Single edits to a nanobody against a Comamonadaceae DNA-binding protein

Target, a DNA-binding protein from Comamonadaceae (possibly one domain of it): MSDSSNMAQESPEARFLQELTTGEPKVQCCQGCGKCFYFPRIQCPHCRSHDYQWVPMNRGGTVYSYSTLFGAQGSEPYNVVLVDMDDGFRLMSTCPGETMDMGWIGARVQARVDFDAQPPRLVVGKAA

Starting nanobody, numbered sequentially along the chain: QVQLQESGGGLVQAGGSLRLSCTASGRTFSINTMGWFRQAPGKDREFVAAIIPIIRHTDNAGSVKGRFTISRDNAKNTVYLQMNSLKPEDTAVYYCAASDTVGPLRESTADYWGQGTQVTVSS

Structure prediction before any mutation:
Amino acid sequence: MSDSSNMAQESPEARFLQELTTGEPKVQCCQGCGKCFYFPRIQCPHCRSHDYQWVPMNRGGTVYSYSTLFGAQGSEPYNVVLVDMDDGFRLMSTCPGETMDMGWIGARVQARVDFDAQPPRLVVGKAA
Amino acid sequence: QVQLQESGGGLVQAGGSLRLSCTASGRTFSINTMGWFRQAPGKDREFVAAIIPIIRHTDNAGSVKGRFTISRDNAKNTVYLQMNSLKPEDTAVYYCAASDTVGPLRESTADYWGQGTQVTVSS
């Protein structure tokens, strides 16, 4: 990967996914207002600044809500989870392999990179 | 409004491979699920595969599981359907579909449809 020579040309989404391949996910933090934000974009959703930097993601968060979804026949159910991350933004993700219920609301989770997915993806799991 | 354009269809021998592409244009920021359906002559349109990009979840119909892989090019608003080990029963018009909703892609909930691309698998 020649990211050092081409990073200025990559979209924020491409940069986010590139960082996932390293195992160290990063998020954008606005230099104008100081707030971190997600989903990857070129402009801070809080103050509209285009001045941001990529910082290591704080992996911790608290489940805000979930939905259990049923895909194609024969596939296992999956979930979509909204997590209030400790960095102050809300993450939409999934908690693979879990059957979620109301006990998950308010539960602590940690973000991790799922390398079994191709390309790798950001997921969450219950914190110990 | 969103427009979907398929490409990559054609004639292929049984056991062969083909890759379909679907590129979204227009107000694509509203799209939360993309995928593929197919319709053989005289049959109802059926689900093939879908991807939910934001959580990067993929789903495949049982009949194509292990043979077809859906993926997304993050830079181009494009999804691909890699079709391997093709069989004559895979012959159909393949339609790209998309939804504003995060969730399973169903014919009744799909908000946008492409015009379709013909895939013909000869024995």
């Amino acid at each position: 990967m020649s990211d050092s020579s081409n990073m200025a040309q990559e979209s924020p989404e491409a940069r986010f996914l590139q960082e996932l391949t390293t195992g160290e996910p990063k998020v954008q933090c606005c230099q104008g207002c100081g707030k971190c934000f997600y989903f990857p974009r070129i402009q801070c959703p809080h103050c509209r600044s285009h001045d941001y930097q990529w910082v290591p993601m704080n992996r911790g968060g608290t489940v805000y809500s979930y939905s259990t979804l049923f895909g194609a026949q024969g596939s296992e159910p999956y979930n979509v989870v909204l997590v209030d991350m400790d960095d102050g933004f809300r993450l939409m993700s999934t908690c693979p392999g879990e059957t979620m219920d109301m006990g998950w609301i308010g539960a602590r989770v940690q973000a991790r990179v799922d390398f079994d997915a191709q390309p790798p993806r950001l997921v969450v799991g219950k914190a110990a | 409004q969103v427009q979907l354009q398929e490409s990559g269809g054609g004639l292929v021998q049984a056991g062969g491979s083909l890759r379909l592409s679907c590129t979204a244009s227009g107000r694509t920021f509203s799209i939360n699920t993309m995928g593929w359906f197919r319709q053989a002559p005289g049959k109802d349109r059926e689900f093939v595969a879908a991807i939910i990009p934001i959580i990067r979840h993929t789903d495949n119909a049982g009949s194509v599981k292990g043979r077809f892989t859906i993926s997304r090019d993050n830079a181009k608003n494009t999804v691909y359907l890699q079709m391997n080990s093709l069989k004559p029963e895979d012959t159909a018009v393949y339609y790209c579909a998309a939804s504003d909703t995060v969730g399973p892609l169903r014919e009744s909930t799909a908000d946008y449809w492409g015009q379709g691309t013909q895939v013909t698998v000869s024995s």

Every structure and every effect on binding described here is a computed prediction rather than a measurement.

1. The first design carries H57→L in the nanobody's CDR2, where the histidine rests against target Y78. The predicted effect on binding is detrimental, and the starting sequence remains the incumbent. The model cannot place the variant reliably on the target. Leucine lacks the ring and polar nitrogens of histidine, but without a trustworthy complex the loss cannot be traced to either.

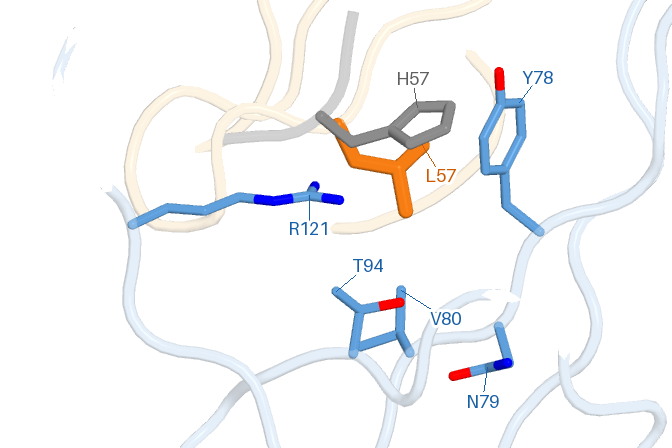
H57→L near target Y78, V80 and T94, with the old side chain in gray, the new one in orange and the target's residues in blue. Throughout, dashed lines are the polar contacts of just the one model drawn; only those that persist from model to model count as bonds in the text.

2. D59→Y replaces a CDR2 aspartate that lies against target G71 and A72 and hydrogen-bonds to S75 and the backbone of A72. Predicted binding decreases, so the edit is dropped. No dependable binding mode emerges. A large aromatic ring probably cannot reproduce the polar contacts that a short carboxylate makes with this target loop.

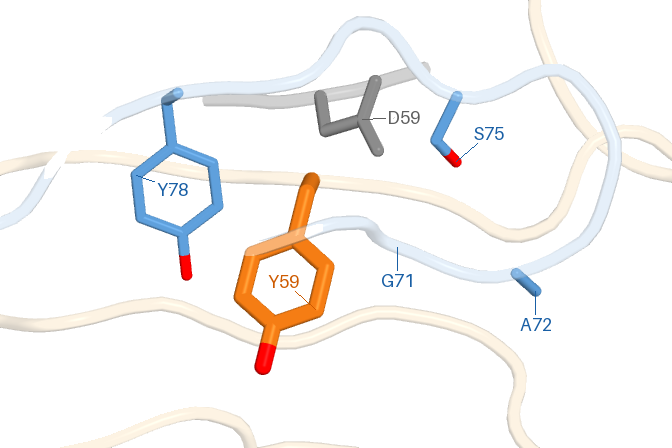
D59→Y with target G71, A72, S75 and Y78.

3. R56→V alters a CDR2 arginine that contacts target L17, P119 and R121. The prediction is enhanced binding, and this design becomes the incumbent. Valine no longer reaches L17 but stays against P119 and R121. The likely benefit is that it removes a positive charge from beside the target's arginine while keeping enough nonpolar surface to meet the proline.

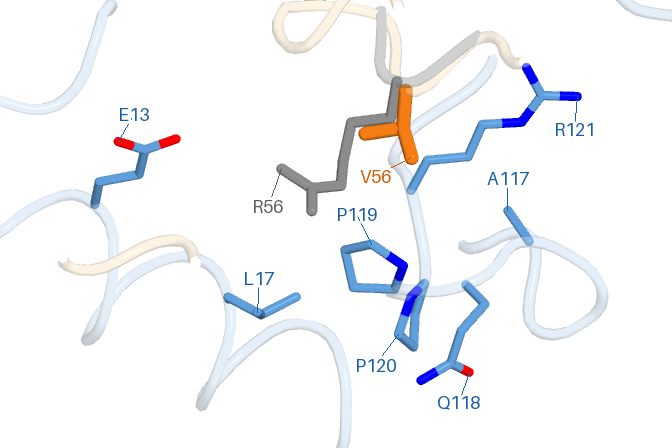
R56→V with target L17, P119 and R121.

4. I54→L edits the CDR2 isoleucine that sits on target F39 and M92. In the model this looks like a step backward, and I54 is retained. Leucine touches the same two residues, but the neighboring nanobody I55 loses its contact with target Y78. Since the two side chains are isomers, shape is the probable cause: moving the branch point may shift how the loop settles.

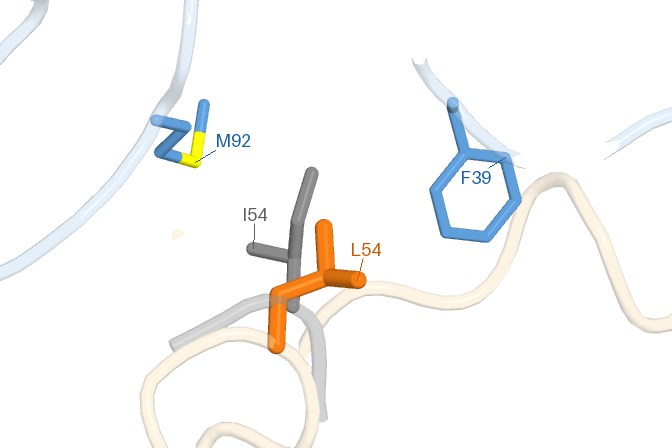
I54→L with target F39 and M92.

5. I55→E changes the next CDR2 residue, which in the starting complex packs against target Y78, S93 and T94 and forms a backbone hydrogen bond to R121. The computed effect on binding is strongly detrimental, and the incumbent stands. The variant has no well-defined position on the target. Glutamate presumably pays heavily to shed water at a site suited to nonpolar packing, and the nearby target R121 does not appear to compensate.

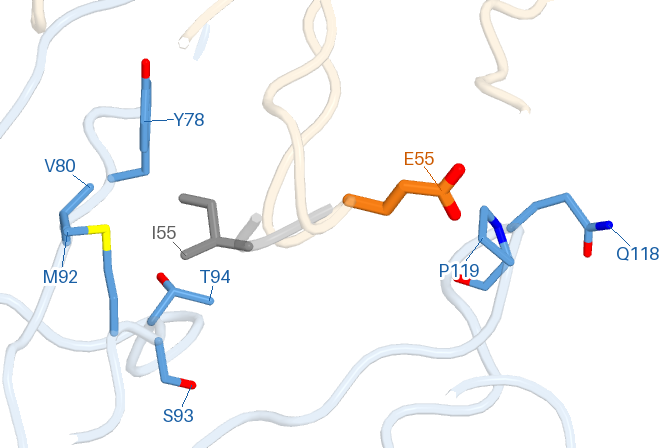
I55→E, laid onto the earlier design's pose, with target Y78, V80, M92, S93 and T94.

6. H57→L is tried again, now alongside V56, with the histidine still resting on target Y78. Predicted binding increases, and the incumbent becomes R56→V + H57→L. Leucine contacts both Y78 and T94, and the surrounding interface rearranges. Nanobody I52 and I55 leave Y78, and I55 also leaves T94. Nanobody D59 picks up Y78 and recovers the hydrogen bond to S75 seen in the starting complex, while framework R72 meets target P119. This design differs from the first only at position 56, so the value of leucine depends on its neighbor, perhaps because valine lets CDR2 sit where leucine can bridge Y78 and T94.

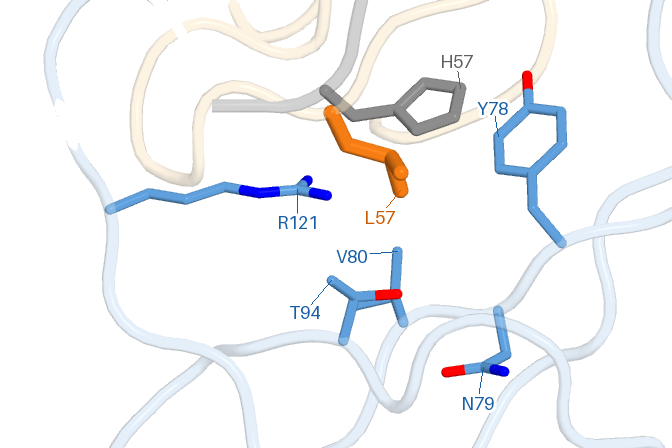
H57→L with target Y78, V80 and T94.

7. V102→I moves to CDR3, where the incumbent's valine only grazes target V80. The model calls for stronger binding, and the edit is carried forward with the two in CDR2. Isoleucine settles against target M92. Its extra carbon plausibly closes a small gap to this nonpolar patch, which nanobody I54 and I55 also cover, while preserving the branching of valine.

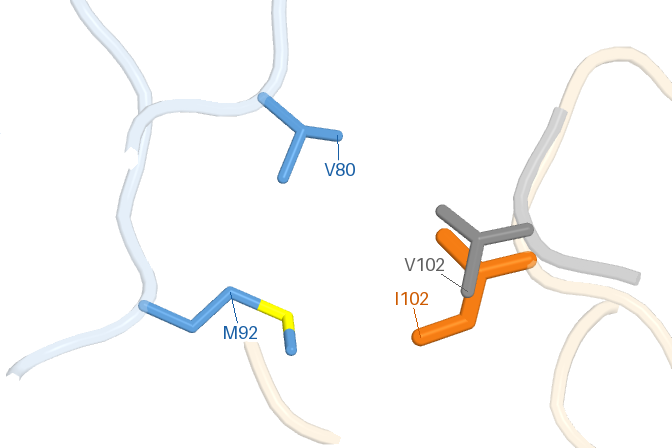
V102→I with target V80 and M92.

8. D59→Y is repeated on the new incumbent, in which the aspartate hydrogen-bonds to target S75 and lies against Y78. The variant looks like a large step backward in predicted binding and is discarded. The nanobody docks differently, with the tyrosine against target L69. Together with design 2, this suggests that the ring cannot stand in for aspartate in either background.

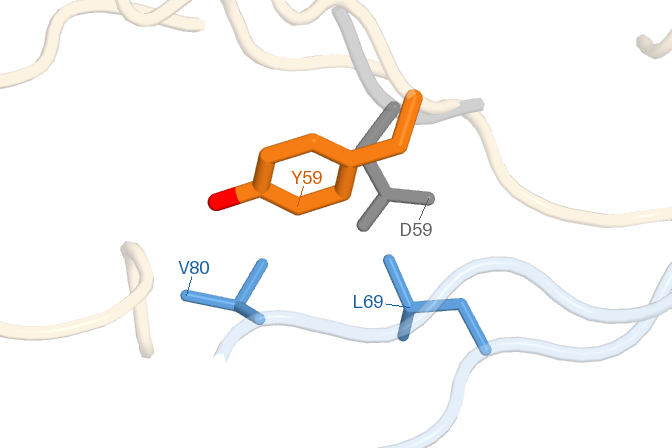
D59→Y, with the old binder laid onto the new pose, near target L69 and V80.

9. R106→D reverses the charge of a CDR3 residue that hydrogen-bonds to the backbone of target F70. The modelled effect on binding is highly unfavorable, so arginine stays. No credible complex is found. Arginine's long side chain can donate a hydrogen bond to a backbone carbonyl, whereas aspartate is short and normally only accepts them, which probably accounts for the loss.

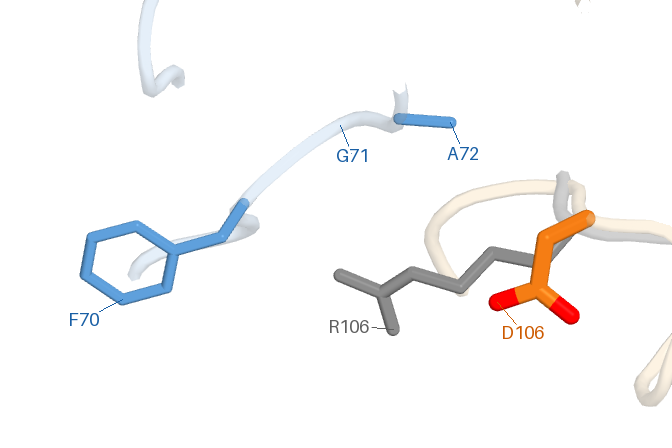
R106→D, laid onto the earlier design's pose, with target F70, G71 and A72.

10. D59→G removes the CDR2 side chain that bonds to target S75 and touches Y78. Predicted binding falls sharply, and the incumbent is unchanged. The model is unsure where this variant sits. Glycine can make neither side-chain contact and may also loosen the backbone. Excess bulk, a possible explanation for tyrosine, is therefore unlikely to be the only concern at this position.

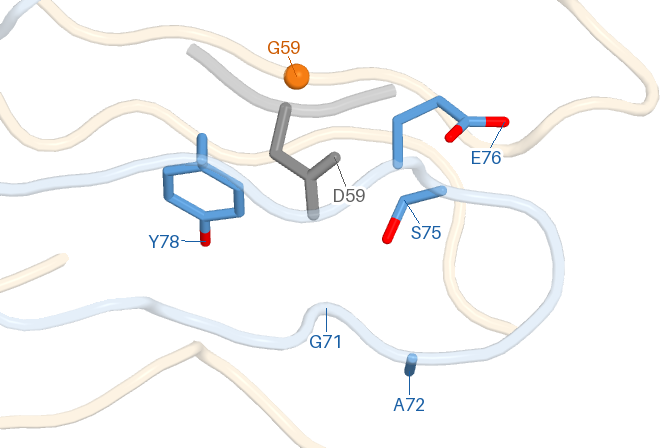
D59→G, laid onto the earlier design's pose, with target A72, S75 and Y78.

11. D59→S puts a small hydroxyl side chain at the same site, where aspartate engages target S75 and Y78. The prediction is much weaker binding, and D59 is kept. Serine still touches Y78 but makes no hydrogen bond to S75. Tyrosine, glycine and serine all fall short, which suggests that the site needs the reach or charge of the carboxylate and that polarity alone is not enough.

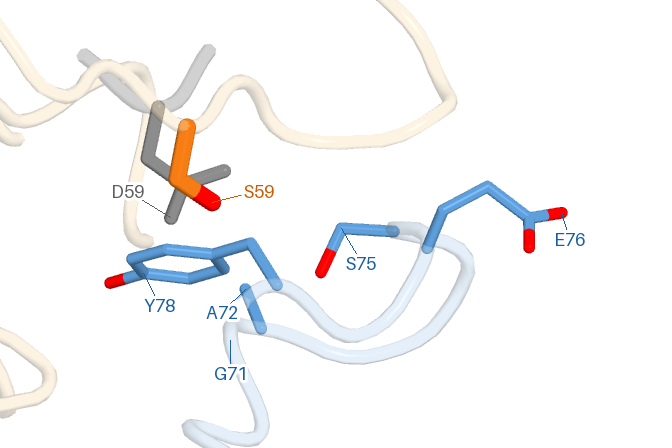
D59→S with target A72, S75 and Y78.

12. L105→Y edits a CDR3 leucine that has no persistent contact with the target. In the model this is a major setback, and the edit is not kept. The variant lacks a reliable docking position, and no lost contact of the leucine explains why. One possibility is that L105 supports the loop conformation that presents its neighbors, P104 and R106, to the target.

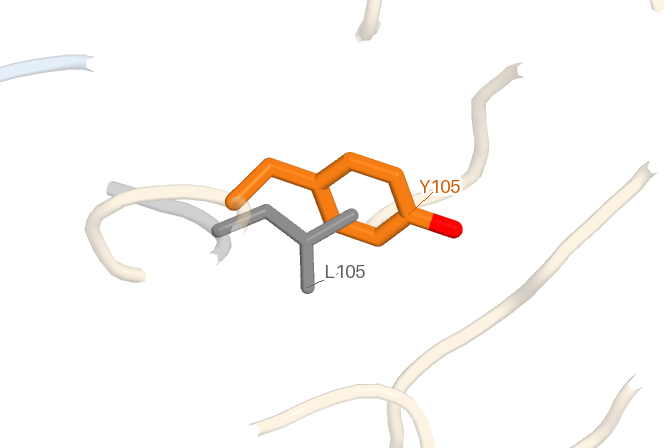
L105→Y, with no target residue close enough to be drawn.

13. V56→A trims the CDR2 valine, which in the incumbent packs against target P119 and R121 and hydrogen-bonds to R121 through its backbone. The predicted effect on binding is detrimental, and valine remains. Alanine keeps both interactions with R121 but loses P119. Two framework contacts also disappear, nanobody S71 with target Q118 and nanobody N74 with target L17. Removing the arginine's charge thus seems to be only part of valine's merit, since its methyl groups probably help seat this side of the nanobody.

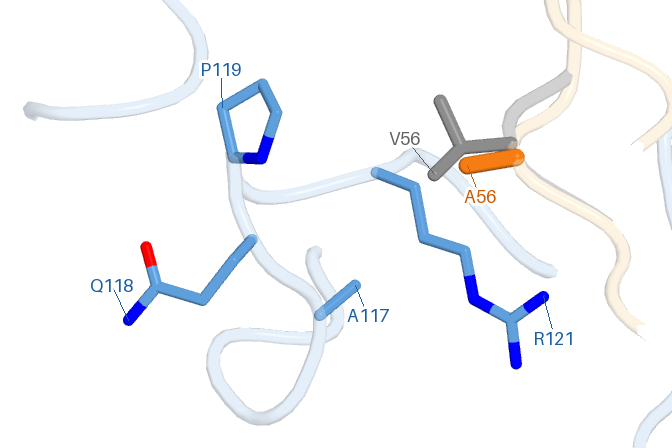
V56→A with target Q118, P119 and R121.

14. L57→F exchanges the CDR2 leucine lying on target Y78 and T94 for an aromatic residue. Computed binding decreases steeply, and the incumbent holds. The model offers no convincing placement for the variant. With valine at 56, both histidine and phenylalanine do worse than leucine, so the space beside Y78 probably suits a branched aliphatic group better than a flat ring.

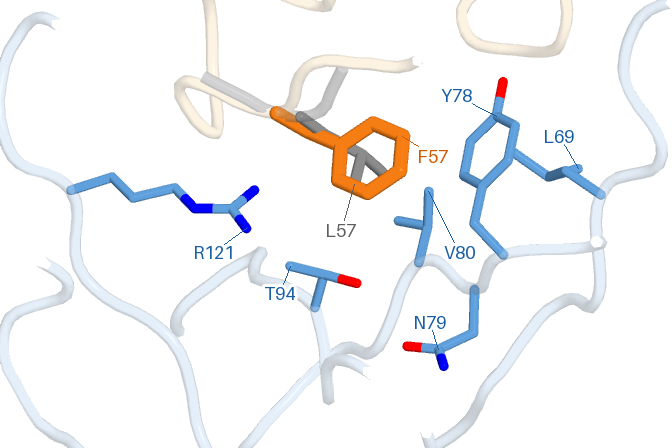
L57→F with target Y78, V80 and T94.

15. P104→M replaces the CDR3 proline that sits against target L69 and F70. The predicted call is greatly reduced binding, and proline is retained. Methionine touches F70 and G71 but not L69. Nanobody R106 loses its hydrogen bond to the F70 backbone, framework F47 leaves target A72, and L57 leaves target T94. The spread of these losses suggests that the compact, rigid proline holds CDR3 in a shape on which other contacts depend.

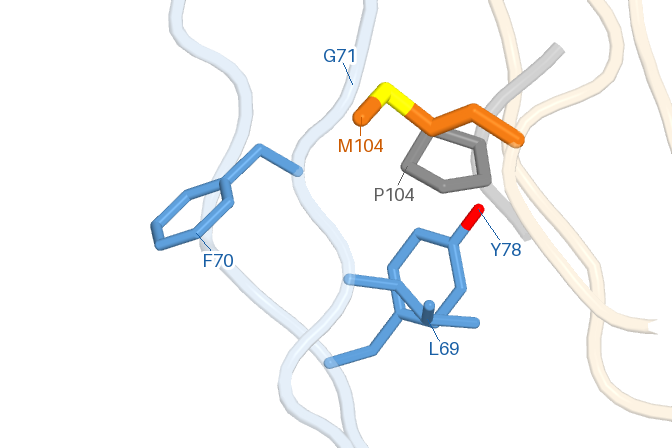
P104→M with target L69, F70 and G71.

The best design overall is design 7, R56→V + H57→L + V102→I. Its predicted binding is far better than that of the starting nanobody, although the modelled interface is only moderately confident.

Final sequence: QVQLQESGGGLVQAGGSLRLSCTASGRTFSINTMGWFRQAPGKDREFVAAIIPIIVLTDNAGSVKGRFTISRDNAKNTVYLQMNSLKPEDTAVYYCAASDTIGPLRESTADYWGQGTQVTVSS

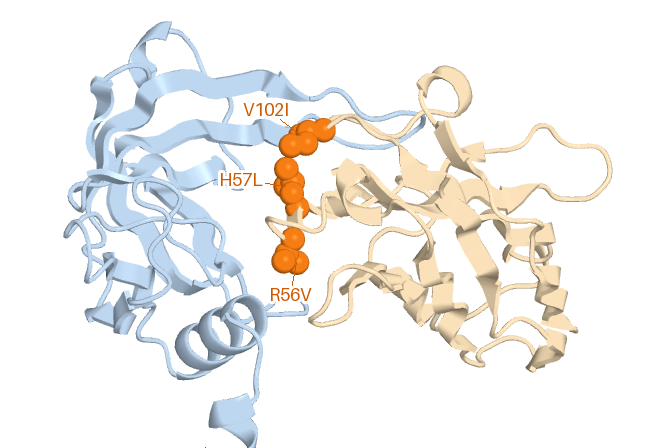
The whole final complex, with the target in pale blue, the nanobody in pale orange and the side chains that differ from the start as orange spheres.

Against this target, the predictions favor a core of branched aliphatic side chains. Nanobody I54 covers target F39 and M92, I55 covers V80, M92 and S93, and I102 adds to the packing on M92. Valine at nanobody position 56 suits target P119 and R121, and leucine at 57 suits Y78 and T94, though it helps only once V56 is present. Around this core, the predictions favor keeping the nanobody's D59 carboxylate for target S75, its R106 donor for the F70 backbone, and its P104 against L69 and F70. Framework F47, S71, R72 and N74 touch target A72, Q118, P119 and L17, respectively, but their importance is untested.

The predictions disfavor a negative charge at nanobody position 55 or 106, a ring at 57 beside V56, and tyrosine, glycine or serine at 59. Position 56 does worse with either a long cationic side chain or a lone methyl group, and position 104 with a long, flexible one. Even leucine at 54, or tyrosine at the non-contacting position 105, weakens predicted binding, so close fit and loop shape appear to matter more than added bulk.